The target is a Fis family transcriptional regulator from an unclassified Caballeronia.

Target sequence: MPAMSRHLKALFLPMDQSSVNQISLQFRLALETIRHGAGNRASAHCLAQVTLLTGFLTQAGHGLLETKFLDSVERQVSDLLDHGRDSGEWLFPQPLVEALTVIVNEHDRQLRETRLQAIVEASRRLDKLIRSSPAKQRLAGFDS

Starting nanobody, numbered sequentially along the chain: EVQLVESGGGLVQAGGSLRLSCVASGIDIMDDDLAWYRQPPGNERDWVATIGVIYPFYADSVKGRFTVSRDNAKNTLYLQMNSLEPEDTATYYCWDYDREIWGQGTLVTVSS

All structures, and all gains, losses and ties described here, are computed rather than measured.

The first mutant has valine in place of the binder's Asp32 and tryptophan in place of Tyr55. It ranks higher than the starting design. In CDR1, position 32 only grazes target Arg131 with either side chain. In CDR2, Tyr55 lies against target Ile23, Phe27 and Leu53 and hydrogen-bonds to His107, while the tryptophan keeps only Ile23 in this model. Target Arg131 loses a backbone hydrogen bond with binder Met30, but also escapes the like charge of binder Arg70. These mixed changes do not readily explain the gain. Both mutations enter the baseline, the best design so far.

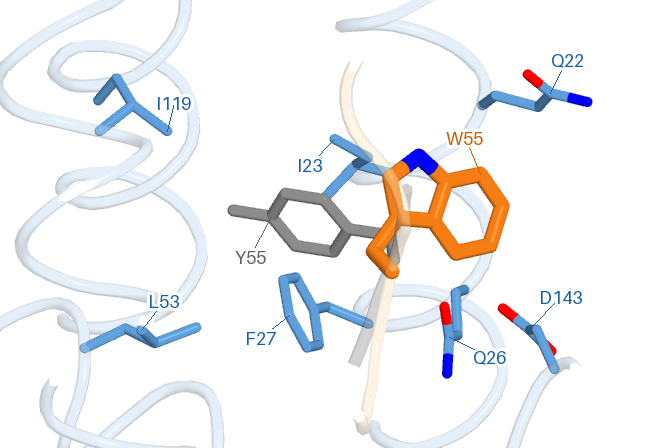
Tryptophan (orange) in place of Tyr55 (gray), with target residues including Ile23, Phe27 and Leu53 in blue. Each close-up shows one of several predicted models, with close polar atoms joined by dashes; the text follows the consensus of the predictions, so the two can differ.

With glycine in place of Val32 and asparagine in place of Val53, the binder ranks far lower than the baseline. Asn53 preserves the valine's packing and backbone hydrogen bond with target Asp127, but Gly32 has no stable partner, and binder Asp46 leaves target His7. Such small losses hardly account for the drop; greater loop flexibility or polarity may contribute.

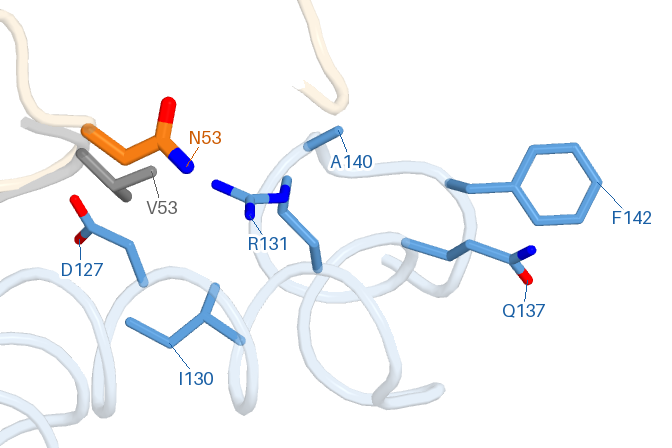
Asparagine in place of Val53, near target Asp127, Ile130 and Arg131.

Leucine in place of Ile54, in CDR2, leaves the ranking essentially unchanged. Both isomers rest against target Gln49 and Leu126. Leucine also reaches Phe142, and binder Trp47 picks up target Ala10, but the extra contacts bring no evident benefit. The baseline keeps isoleucine.

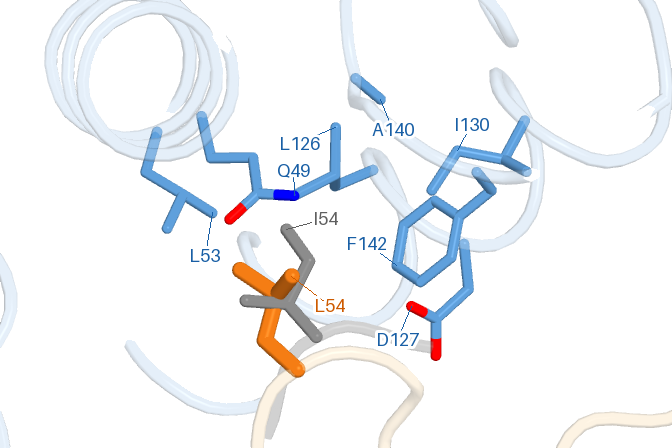
Leucine in place of Ile54, with target Gln49, Leu126 and Phe142.

A mutant carrying glycine in place of Phe57 and glutamine in place of Tyr97 is predicted to bind far more weakly. In the baseline, Phe57 of CDR2 sits in a largely hydrophobic patch formed by target Met15, Leu116, Ile119, Val120 and Ser123, while Tyr97 of CDR3 leans on target Arg124. The mutant cannot be placed reliably on the target, so its contacts are unknown. Removing both rings probably costs much buried surface.

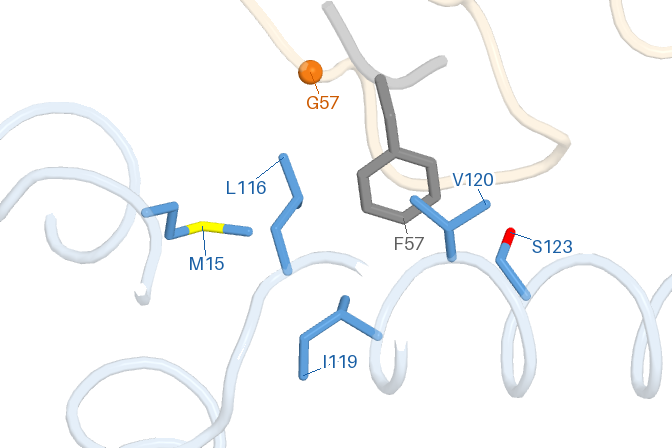
Glycine in place of Phe57, with target Met15, Leu116, Ile119 and Val120.

Histidine in place of Gly52, together with serine in place of Phe57, ranks far lower. Gly52 lies at the edge of contact with target Asp127, where a ring might crowd the helix, and serine is small and polar for the patch that Phe57 covers. Either could be responsible, and no dependable model of the complex emerges.

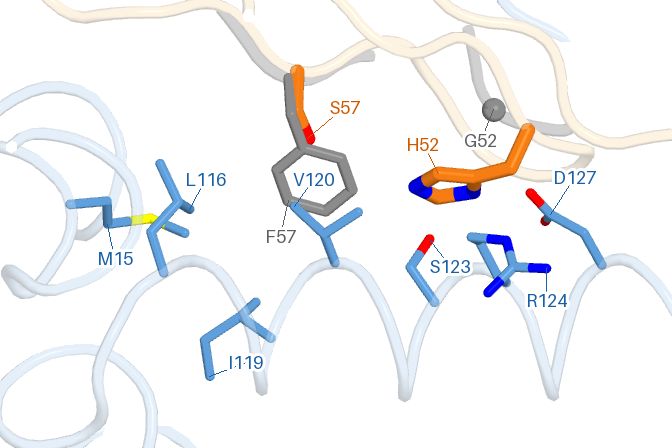
Serine in place of Phe57 and histidine in place of Gly52, overlaid on the baseline pose near target Met15, Val120 and Asp127.

The next mutant has leucine in place of Phe57 and valine in place of Asp98. Predicted binding is much weaker, and the binding geometry is uncertain. Leucine remains hydrophobic but lacks the ring's broad face. Valine cannot form the salt bridges that link Asp98, in CDR3, to target Arg124 and Lys128. The pair does not reveal whether leucine alone would be tolerated.

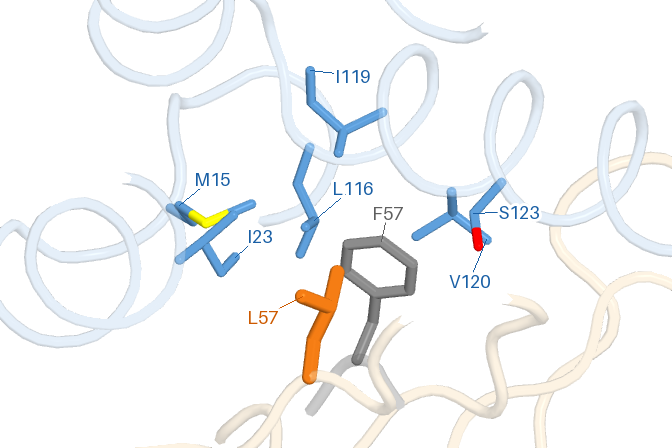
Leucine in place of Phe57, among target Met15, Leu116, Ile119 and Val120.

Putting leucine in place of Gly52 and isoleucine in place of Val53 sends the design far lower in rank. Both mutations add bulk where CDR2 meets target Asp127, with which Val53 makes a backbone hydrogen bond. The mutant has no trustworthy pose, but the result fits the idea that position 52 has little room for either leucine or histidine.

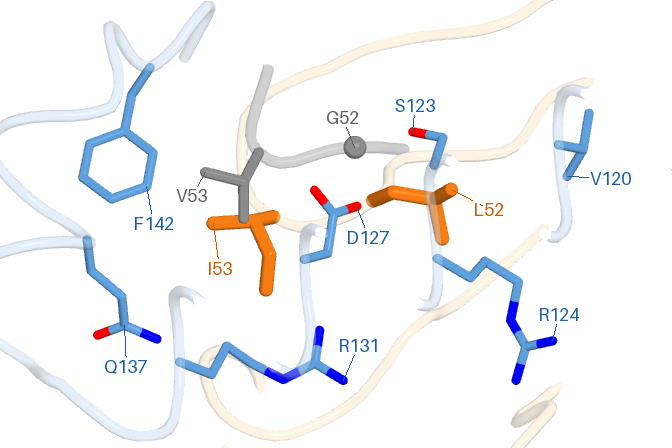
Isoleucine in place of Val53 and leucine in place of Gly52, overlaid on the baseline pose near target Ser123, Arg124 and Asp127.

In CDR3, leucine in place of Tyr97 and serine in place of Asp98 give a mutant that ranks far lower. The original residues both engage target Arg124, one by packing and one by charge, and Asp98 also pairs with Lys128. No convincing complex is found, plausibly because this basic stretch of helix loses an aromatic and an acidic partner at once.

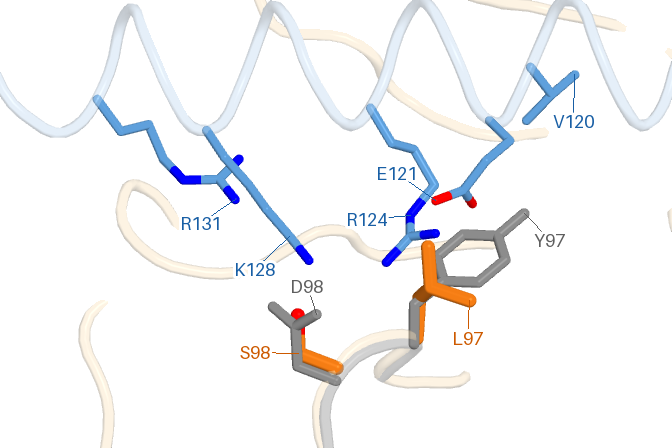
Leucine in place of Tyr97 and serine in place of Asp98, overlaid on the baseline pose beside target Arg124 and Lys128.

With serine in place of Thr50 and glycine in place of Asp98, the nanobody is predicted to bind much more weakly, and its position on the target is unresolved. Thr50, in CDR2, touches target Val120, and serine offers one methyl group less. Glycine removes the charge facing target Arg124 and Lys128. Every mutant lacking Asp98 has fallen sharply, which suggests that its salt bridges matter, although each carries a second mutation.

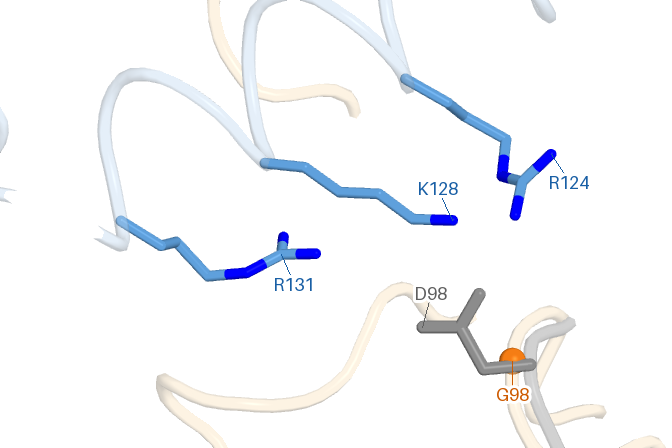
Glycine in place of Asp98, overlaid on the baseline pose with target Arg124, Lys128 and Arg131.

Leucine in place of Ile54 returns, now with leucine in place of Ala59, and this mutant ranks higher. Leu54 keeps the contacts with target Gln49 and Leu126. Ala59, also in CDR2, has no consistent partner, while Leu59 just brushes target Ala10. Since Leu54 alone is neutral, the gain appears to depend on Leu59, by itself or in combination, though so light a contact explains little. Both mutations join the baseline.

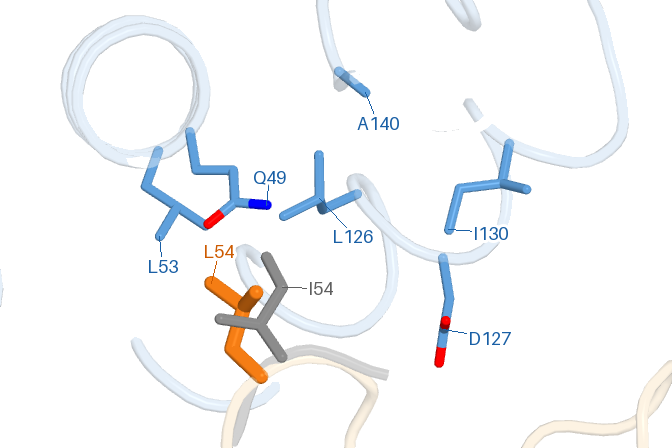
Leucine in place of Ile54, beside target Gln49, Leu126 and Ile130.

Isoleucine in place of Tyr97 ranks far lower than this new baseline. It still touches target Arg124, but binder Asp33 loses its salt bridge to target Arg131. A flat aromatic ring can stack against arginine's guanidinium group, and a branched aliphatic side chain is probably a poor substitute even when contact persists.

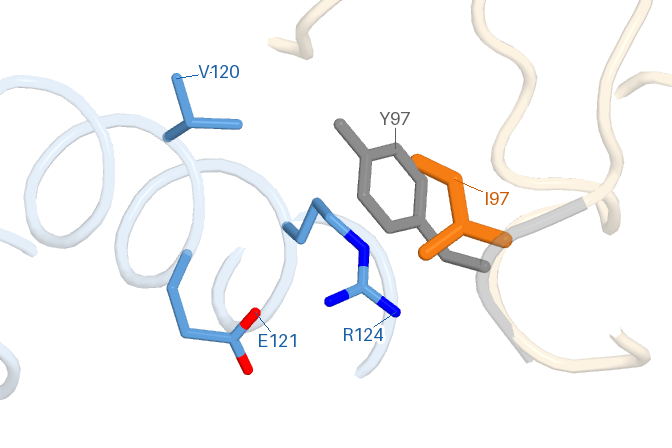
Isoleucine in place of Tyr97, with target Val120, Glu121 and Arg124.

Glycine in place of Trp55 is predicted to weaken binding. In the current baseline, the indole covers target Ile23, Phe27 and Leu53, whereas glycine holds none of them. The binder shifts: its Leu54 moves from target Gln49 and Leu126 to target Phe27 and Leu53, and its Val53 takes up Leu126. This repacking may partly compensate for the missing ring.

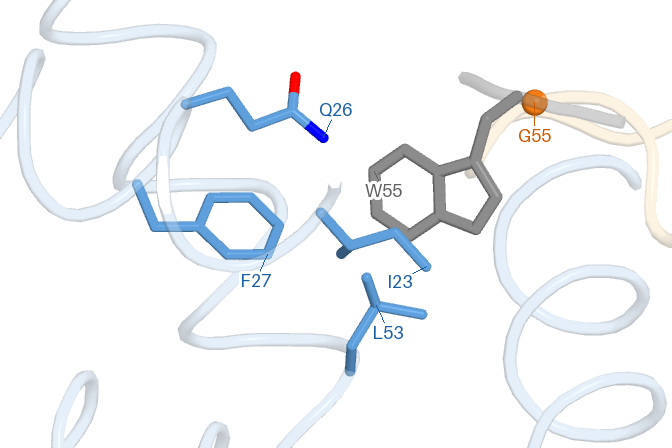
Glycine in place of Trp55, facing target Ile23, Gln26, Phe27 and Leu53.

With glutamate in place of Asp33, in CDR1, the mutant ranks far lower. Aspartate forms salt bridges with target Arg124 and Arg131. Glutamate still lies against Arg124 but makes neither bridge, and it remains near the like charge of target Asp127. The extra methylene seems to misplace the carboxylate, so conserving charge is not enough.

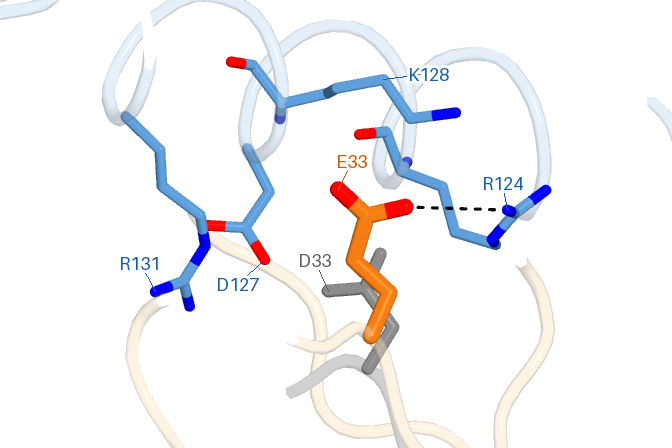
Glutamate in place of Asp33, among target Arg124, Asp127, Lys128 and Arg131.

Serine in place of Trp55 and tyrosine in place of Phe57 together make predicted binding far weaker, with no reliable arrangement of the complex. Both original rings cover hydrophobic target surface. Serine probably leaves the Phe27 patch exposed, while tyrosine may push a hydroxyl into the patch around Ile119. The milder effect of glycine at 55 hints that the tyrosine adds a cost.

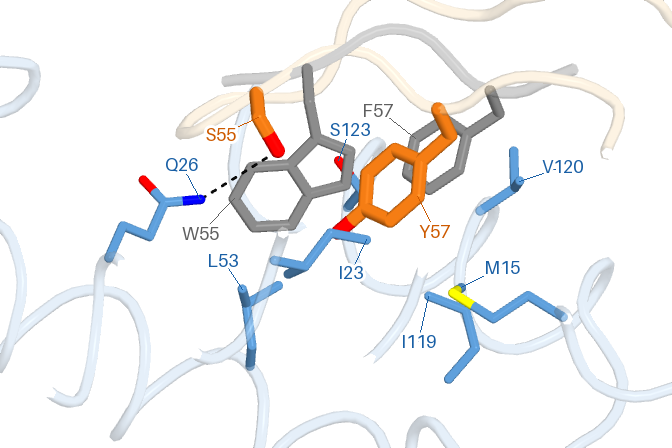
Tyrosine in place of Phe57 and serine in place of Trp55, with target Met15, Ile23, Leu53 and Ile119.

A mutant with isoleucine in place of Leu54 and glycine in place of Trp55 ranks lower. Position 55 again loses its contacts, position 54 trades target Gln49 and Leu126 for target Leu53 and Ser123, and binder Val53 gains Leu126. The outcome resembles that of Gly55 alone, pointing to the lost indole as the main cause.

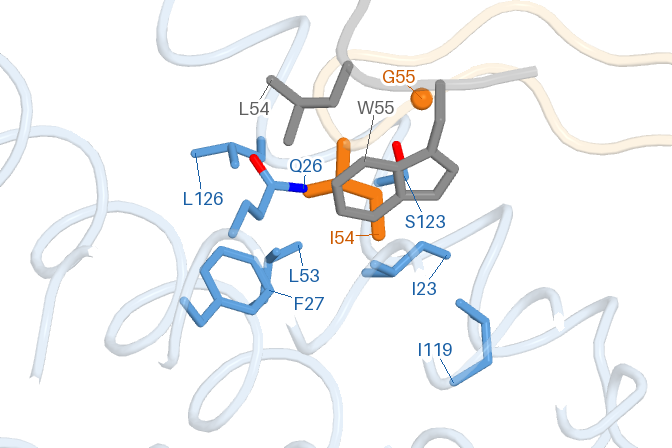
Isoleucine in place of Leu54 and glycine in place of Trp55, near target Phe27, Leu53, Ser123 and Leu126.

With leucine in place of Val53, the binder is predicted to bind more tightly. The new side chain stays against target Asp127 and Ile130 and gives up Phe142, while a backbone hydrogen bond to Asp127, absent from the current baseline, reappears. In CDR1, Met30 and Val32 gain backbone hydrogen bonds to target Arg131, and Asp33 gains a salt bridge to target Lys128. Leucine may seat both loops better along the helix, and the mutation is kept.

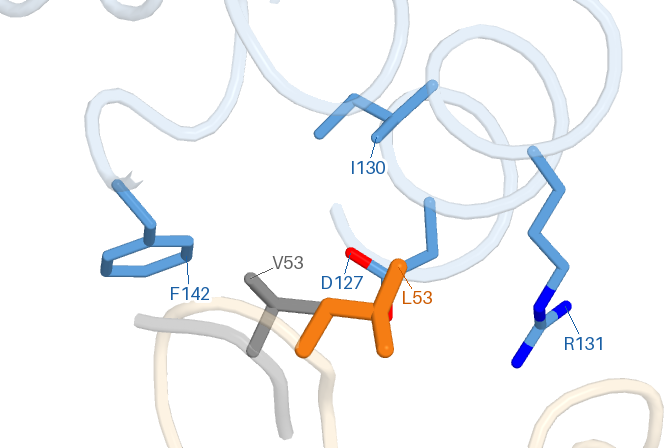
Leucine in place of Val53, with target Asp127, Ile130, Arg131 and Phe142.

This mutant is the best design overall. It carries Val32, Leu53, Leu54, Trp55 and Leu59, ranks far higher than the start, and has a confidently modelled interface.

Final sequence: EVQLVESGGGLVQAGGSLRLSCVASGIDIMDVDLAWYRQPPGNERDWVATIGLLWPFYLDSVKGRFTVSRDNAKNTLYLQMNSLEPEDTATYYCWDYDREIWGQGTLVTVSS

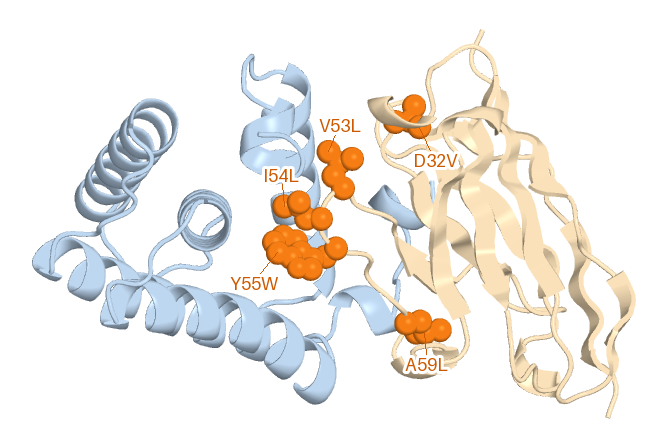
The final complex, with the target in pale blue, the binder in pale orange and side chains that differ from the start as orange spheres.

For this target, the predictions favor a binder with a hydrophobic CDR2. They prefer phenylalanine at 57 against target Met15, Ile119 and Val120, a large aromatic at 55 against target Phe27 and Leu53, and aliphatic residues at 53 and 54 near target Leu126 and Ile130. Leucine is favored at 53 and, for less clear reasons, at 59. The framework adds contacts that no mutation tests, including Trp47 on target Leu11 and Leu116, and Lys63 paired with target Asp16.

Facing the target's basic Arg124, Lys128 and Arg131, the predictions favor aspartate at binder position 33, tyrosine at 97 and probably aspartate at 98. Single mutations argue against lengthening Asp33, exchanging Tyr97 for isoleucine or stripping the side chain from 55. Paired mutations argue, less directly, against replacing Phe57, neutralizing Asp98 or adding bulk at Gly52.